Sequence edits to a nanobody directed at a bacterial PIN domain-containing protein

The target is a bacterial PIN domain-containing protein with the sequence: MRDKVFLDTNVIVYLFDKSEDKKHKTAKELFNKCVLERELFISAQVINEFVVIASQKIKNPLSLEEIKKRIAFLSDAAIVVNISLATCNSAINLKSQHKISYWDALIAASALENKCAVLYTEDLHNGLVINDKLSVSNPFL

The starting nanobody, numbered sequentially rather than by an antibody scheme, is: QVQLQESGGGLVQAGGSLRLSCAASGSSSSGFIQTWYRQAPGKQREWVATMMEFIGSSYASSVEGRFTLSRDNAKNTVYLQMNSLKPEDTAVYYCNLKKNRKLYWGQGTQVTVSS

Folding the sequences together gives this model.
């Protein structure tokens, strides 16, 4: 059984930020399950946001060299997808339809474009279903 | 030409201990996801434990507290320390490495736990 799943940036940040003990544990367990049992997706947007957050905003910021190693690890574990003009146009439509931020809409558009069944994120309503295809799940609740 | 070599299996009485080794050749020691699976006769292969660089180790509930992963980076080798062994732990144990989005498997090592 190889459901396609998409991880939002906050899940990836908690995976590498051990200072948030409970959320780190939850993200680790989710990631392990996804790597072993699912087809795992993230996008270039997730990578870009991770770079900014991990270098500047977490309690113990990572060096750029440390971040490169974690990005290489993520590319071994997951499919890292590009963002195209078509992705952006789809995100604009989703923003119009769902009253969400553009950046959340872009994450959802990337997940839909790659036929993911589940988007794991802290930021959208748990249980939201987008286009009758993409279920949003907050693993931290 | 990544190759994995398991070793350390054998026959042991219940309550005993074994240490399995999984040595990797033809692969760098960085960016690893290394997993142990086991398969008992007539059963499906089951996940035992995973070690991921930067993230840590995770264990199946049936082995948590009894089994411990460790790694020697210089030897590119992962160890599975198996303590308080039970007859239910009897299986062929397989080492798996995920690297560059490819899966590599060892040949397996037999662990037999007698009463």
């Amino acid at each position: 059984m190889r459901d396609k799943v998409f991880l939002d940036t906050n899940v990836i940040v908690y995976l590498f930020d051990k200072s948030e003990d409970k959320k780190h544990k939850t993200a680790k367990e989710l990631f392990n399950k996804c790597v072993l049992e699912r087809e795992l997706f993230i996008s270039a947007q997730v990578i870009n946001e991770f770079v900014v957050i991990a270098s500047q905003k977490i309690k113990n910021p990572l060096s750029l060299e440390e971040i490169k190693k974690r990005i290489a690890f993520l590319s071994d574990a997951a499919i890292v997808v590009n963002i195209s003009l078509a992705t952006c146009n789809s995100a604009i439509n989703l923003k119009s339809q769902h009253k969400i931020s553009y950046w959340d809409a872009l994450i959802a558009a990337s997940a839909l474009e790659n036929k993911c069944a589940v988007l794991y994120t802290e930021d959208l309503h748990n249980g939201l279903v987008i286009n009758d295809k993409l279920s949003v799940s907050n693993p931290f609740l | 030409q990544v190759q994995l070599q398991e070793s350390g299996g054998g026959l042991v009485q219940a309550g005993g201990s074994l240490r399995l080794s999984c040595a990797a050749s033809g692969s760098s020691s960085s960016g690893f996801i290394q997993t142990w699976y086991r398969q008992a006769p007539g059963k499906q292969r089951e996940w035992v434990a995973t070690m991921m660089e930067f993230i840590g180790s995770s264990y199946a509930s049936s082995v948590e507290g009894r089994f411990t992963l460790s790694r020697d980076n210089a030897k590119n080798t992962v160890y599975l320390q198996m303590n308080s062994l039970k007859p239910e732990d009897t299986a062929v144990y397989y080492c798996n490495l995920k690297k560059n989005r490819k899966l590599y498997w060892g040949q397996g090592t037999q662990v037999t736990v007698s009463s």

All structures and binding effects described here come from computation, not experiment.

1. Once the G31E variant is adopted, the binder is predicted to bind more loosely. Gly31 in CDR1 only grazes the target's Phe73 and Asp76, whereas the glutamate rests against Ala72 and Phe73. Placing a charge beside these nonpolar residues may be costly, and the binder's Ser57 also loses its backbone hydrogen bond to target Lys28. The starting design remains the current lead.

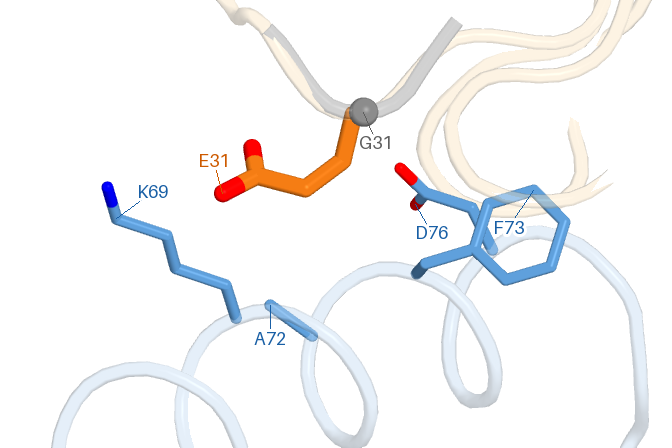
G31E near target Ala72, Phe73 and Asp76, with the old side chain in gray, the new one in orange and target residues in blue. In every panel, a dashed line is a polar contact in that particular model; the description keeps to bonds found in a majority of the models.

2. Incorporating E53F/S58D/K98W/K99N is expected to reduce affinity. In CDR3, Lys98 hydrogen-bonds to the backbone of target Ala77, but the tryptophan merely brushes Asp76. The other new side chains make little contact, and the binder's Ile33 and Ile55 lose their packing against target Val35 and Phe16, respectively. No single edit can be blamed, and none is kept.

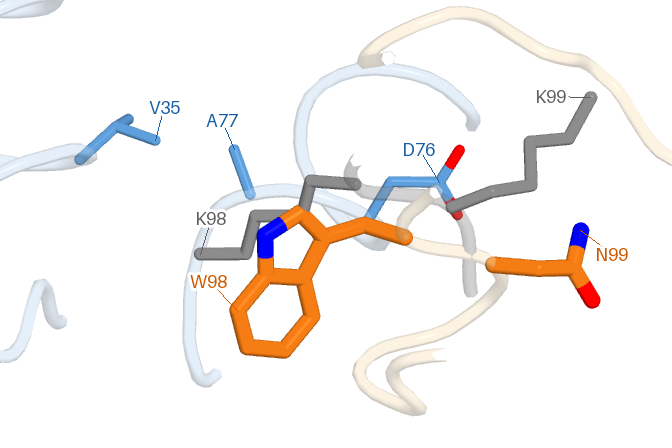
K98W and K99N with target Val35, Asp76 and Ala77.

3. With G31D/I33L/F54S/S58K, the binder is predicted to underperform the current lead by a wide margin. No reliable binding arrangement emerges, so only the old contacts can be examined. Ile33 in CDR1 lies against target Val35, Phe73 and Ala77, and Phe54 in CDR2 against Phe16, Lys69, Arg70 and Phe73. Disturbing both nonpolar contacts at once may be too much.

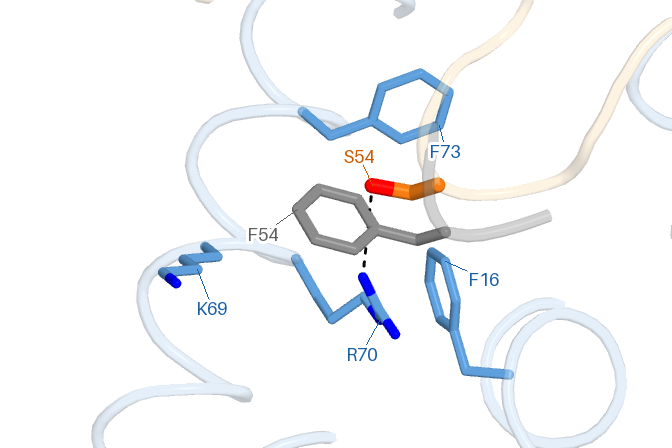
F54S with target Phe16, Lys69, Arg70 and Phe73.

4. Swapping in F54E/S58V/L103Q should leave the nanobody a stronger binder in the model. Glu54 gives up most of the phenylalanine's packing but forms a salt bridge with target Arg70, so a ring is not essential at this position. Val58 sits against helical target residues Lys28, Glu29 and Asn32, where serine made only faint contact. Position 103 has no stable contact before or after. The gain probably arises in CDR2, and the variant becomes the current lead.

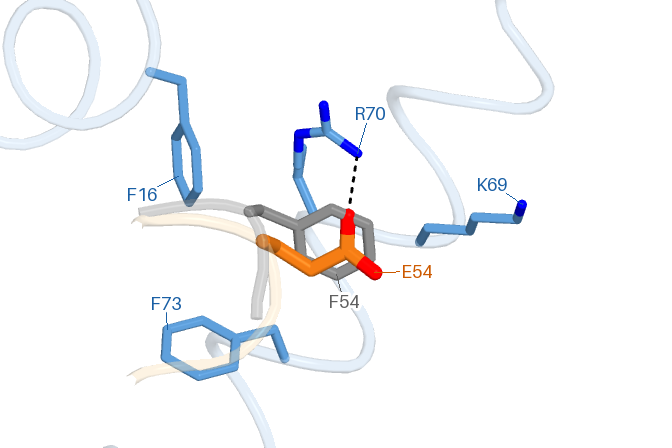
F54E with target Phe16, Lys69, Arg70 and Phe73.

5. Once G31D/F32H/I33P/I55D is introduced, predicted binding is far looser, and the binder cannot be placed with confidence. In the current lead, Ile55 covers a largely hydrophobic patch of the target formed by Leu15, Phe16, Lys28, Phe31 and Phe73. Aspartate is poorly suited to such a surface, while proline may distort CDR1, although these effects cannot be separated.

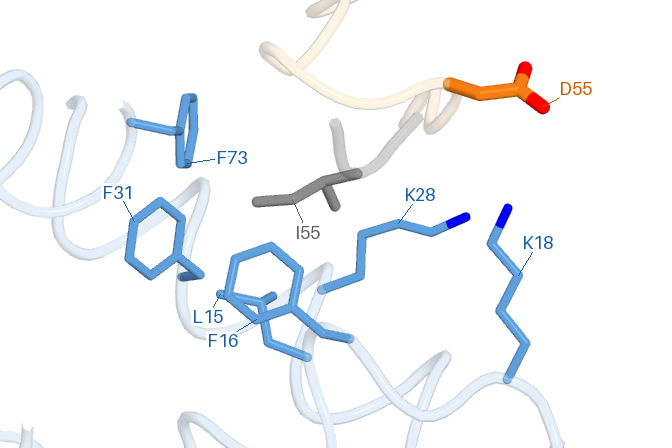
I55D, with the variant laid onto the earlier design's pose, near target Leu15, Phe16, Lys18, Phe31 and Phe73.

6. Incorporating I33M/I55D/K99H is computed to reduce affinity sharply. Met33 packs against target Phe31, Asn32 and Val35, and His99, like the lysine, hardly reaches Asp76. Asp55, however, abandons the hydrophobic patch and only skims target Lys18 and Lys28. Removing the isoleucine without a comparable replacement is the likeliest cause, and the current lead stands.

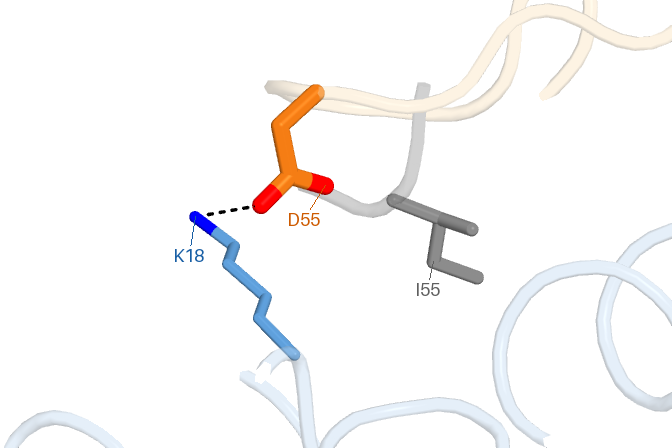
I55D near target Lys18, with the old binder laid onto the new pose.

7. With K98V alone, the binder is predicted to outperform the current lead. Lys98 now hydrogen-bonds to the backbone of target Val35, but lies close to the similarly charged Arg2. Valine keeps the packing on Val35 and presumably relieves the repulsion. The binder's nearby Arg101 also gains a backbone-to-backbone hydrogen bond with target Asp76 and packs against Ala77 and Ala78. The edit is carried forward.

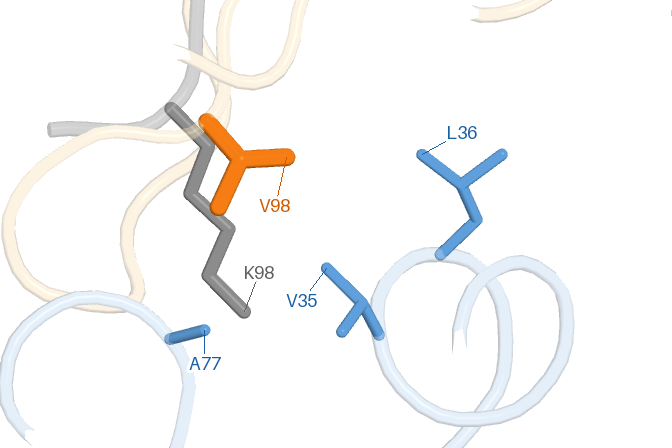
K98V with target Val35, Leu36 and Ala77.

8. Swapping in E53F/I55D/G56I/S57L is expected to make the nanobody a stronger binder. The residues of CDR2 exchange roles. Phe53 occupies the target site once held by Phe54 (Phe16, Lys69, Arg70 and Phe73), while Glu54 loses its salt bridge. Ile56 takes over Leu15, Phe16 and Lys28 from Ile55, and Leu57 makes a backbone hydrogen bond to Lys28. Asp55 forms a salt bridge and a backbone hydrogen bond with Lys18, in a target loop. Unlike in rounds 5 and 6, a neighboring isoleucine covers the patch, which probably explains why I55D is now tolerated. This variant becomes the current lead.

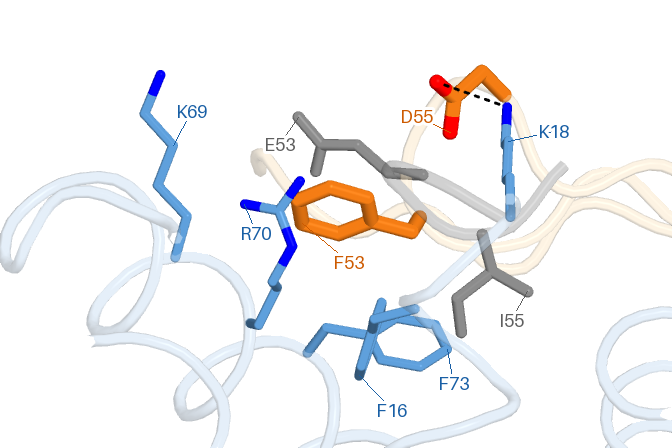
I55D and E53F with target Phe16, Lys18, Lys69, Arg70 and Phe73, the old binder laid onto the new pose.

9. Once F53W/D55S/N100R/R101H is adopted, the modelled binder holds the target more loosely. Trp53 meets the same target residues as phenylalanine, and Arg100 and His101 both keep backbone hydrogen bonds with Asp76, although position 101 loses Ala77. The clearest loss is at Ser55, which cannot form the salt bridge to target Lys18 and may account for the decline. The edits are discarded.

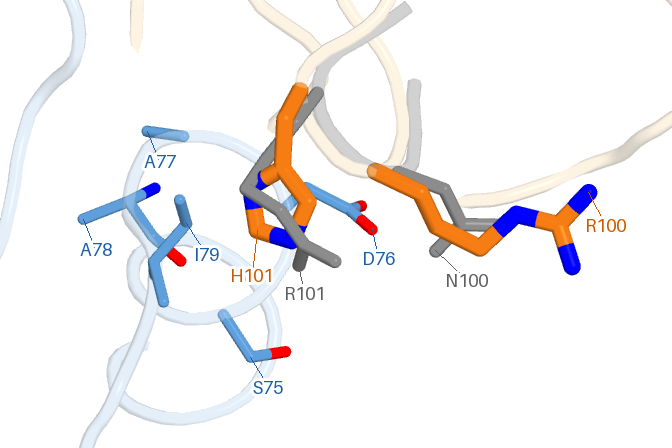
R101H and N100R beside the target segment from Ser75 to Ile79.

10. Incorporating I56V/V58F/R101K is predicted to lower affinity greatly. The shorter Val56 retains target Lys28 but no longer reaches Leu15 or Phe16. Phe58 trades target Glu29 for Asn32, and Lys101 preserves most of the arginine's contacts while adding hydrogen bonds to the target backbone. As in round 6, exposure of the hydrophobic patch seems the best explanation, though no edit is isolated.

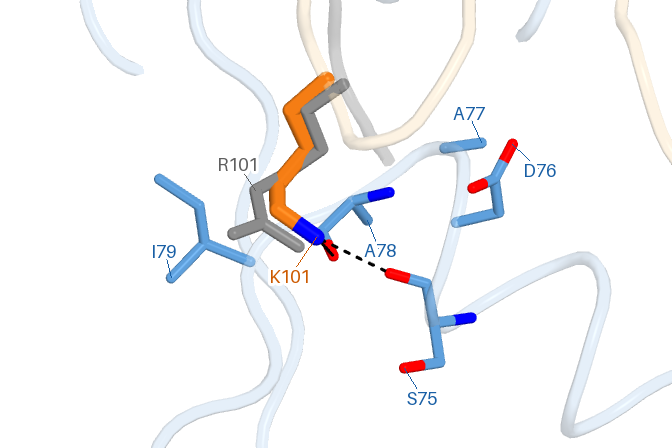
R101K beside the target segment from Ser75 to Ile79.

11. With F53M, the binder is expected to perform much like the current lead. Methionine loses target Phe16 but still lies along Lys69, Arg70 and Phe73, and the binder's Phe32 picks up contact with Phe73. The site appears to accept a sizeable nonpolar side chain, aromatic or not. Phe53 is retained.

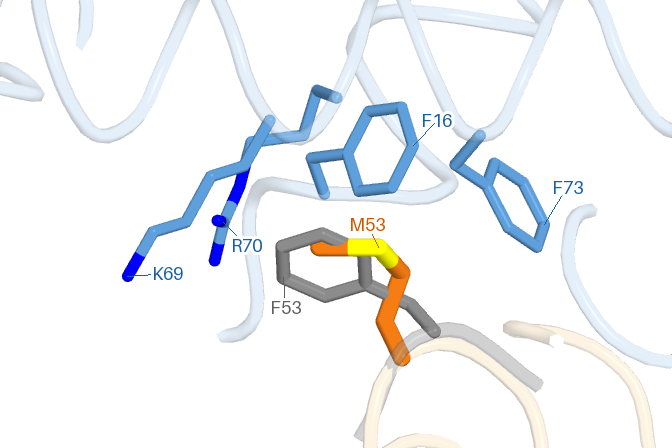
F53M with target Phe16, Lys69, Arg70 and Phe73.

12. Swapping in S30N/D55E should leave an about equally good binder, according to the prediction. Position 30 in CDR1 has no lasting contact in either form. Glu55 loses the backbone hydrogen bond to target Lys18 but keeps the salt bridge, suggesting that charge matters more here than length. The current lead is unchanged.

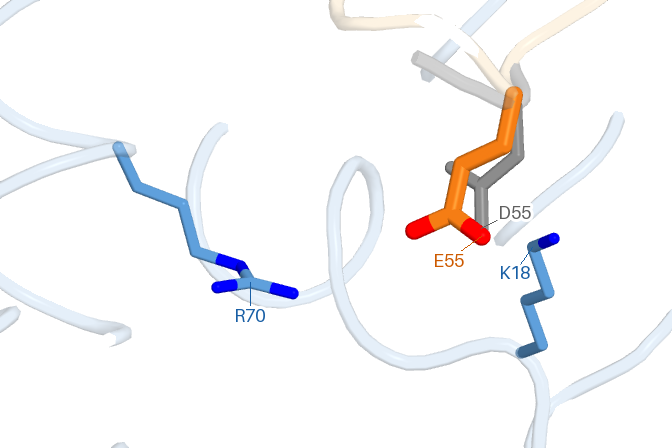
D55E with target Lys18 and Arg70.

13. Once the I33M/M52I variant is adopted, the binder is predicted to bind more tightly. The longer Met33 gives up target Ala77 but reaches Phe31, Asn32 and Leu36 while keeping Val35 and Phe73. In CDR2, Ile52 exchanges the polar Asn32 for Leu15 and retains Lys28, Phe31 and Phe73. Together they seem to cover the nonpolar faces of the target helices more fully, and both are kept.

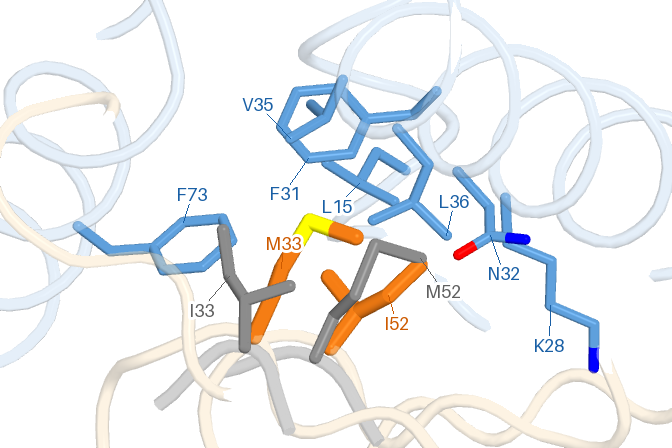
M52I and I33M with target Leu15, Phe31, Asn32, Val35, Leu36 and Phe73.

14. Incorporating D55G/I56P is expected to reduce affinity. Gly55 has no persistent contact, so the salt bridge to target Lys18 disappears. Pro56 still touches target His24 and Lys28 but withdraws from Leu15 and Phe16. Either loss could be responsible, as they echo rounds 9 and 10, respectively.

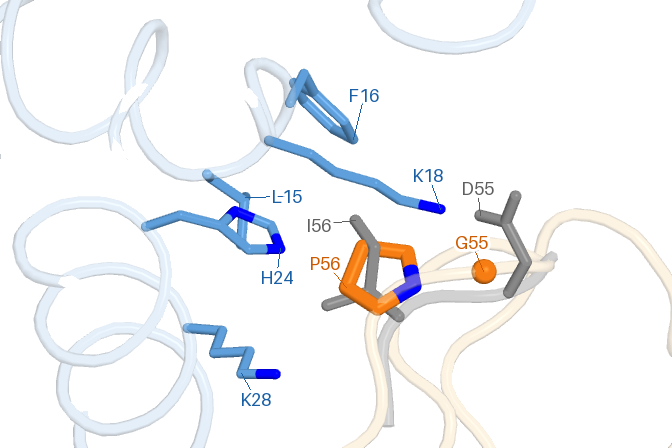
D55G and I56P with target Leu15, Phe16, Lys18, His24 and Lys28.

15. With I56Y/V58R/K99R/Q103Y, the binder is computed to fall far short of the current lead, and no dependable complex is obtained. Lys99 and Gln103 in CDR3 are peripheral, whereas Ile56 and Val58 both lie against target Lys28. Tyrosine may crowd that helix and arginine may repel the lysine, but there are no new contacts to confirm this.

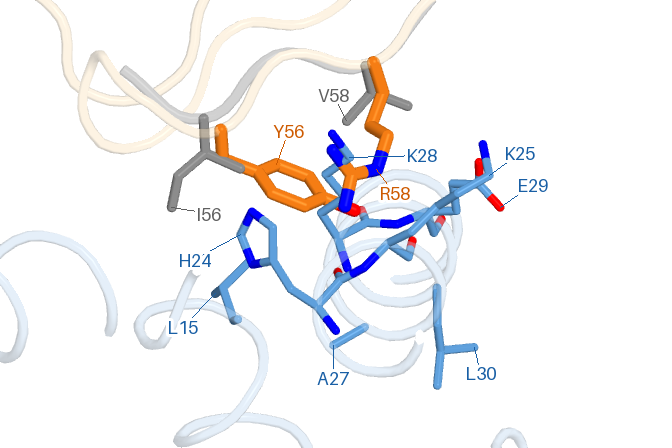
I56Y and V58R, with the variant laid onto the earlier design's pose, near target Leu15, His24, Lys28 and Glu29.

The best design is that of round 13, which includes the edits of rounds 4, 7 and 8. It has a confidently modelled interface and is predicted to bind far better than the start. Its sequence is: QVQLQESGGGLVQAGGSLRLSCAASGSSSSGFMQTWYRQAPGKQREWVATMIFEDILVYASSVEGRFTLSRDNAKNTVYLQMNSLKPEDTAVYYCNLVKNRKQYWGQGTQVTVSS

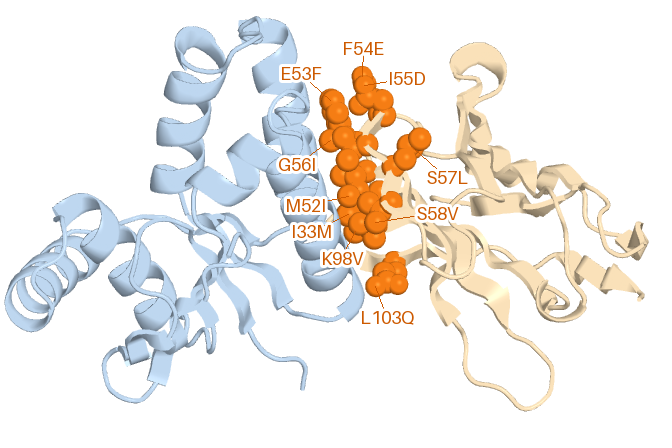
The final complex, with the target in pale blue, the binder in pale orange and side chains that differ from the start as orange spheres.

The predictions favor a binder that covers the target's hydrophobic helical surface, mainly through CDR2. Isoleucines at binder positions 52 and 56 suit the patch around target Leu15, Phe16 and Phe31, while phenylalanine or methionine at 53 suits Phe73 and the stems of Lys69 and Arg70. Met33 and Val98 extend the coverage to target Val35, and Val58 fits against Lys28 and Glu29. At the rim, the models prefer an acidic residue at binder position 55 facing target Lys18, with backbone hydrogen bonds from Leu57 to Lys28 and from Asn100 and Arg101 to Asp76. They disfavor lysine at 98 near target Arg2, glutamate at 31, and an acid at 55 unless a neighbor covers Leu15 and Phe16. Variants that shrink or enlarge Ile56 also fare worse in the predictions, although each carries other edits.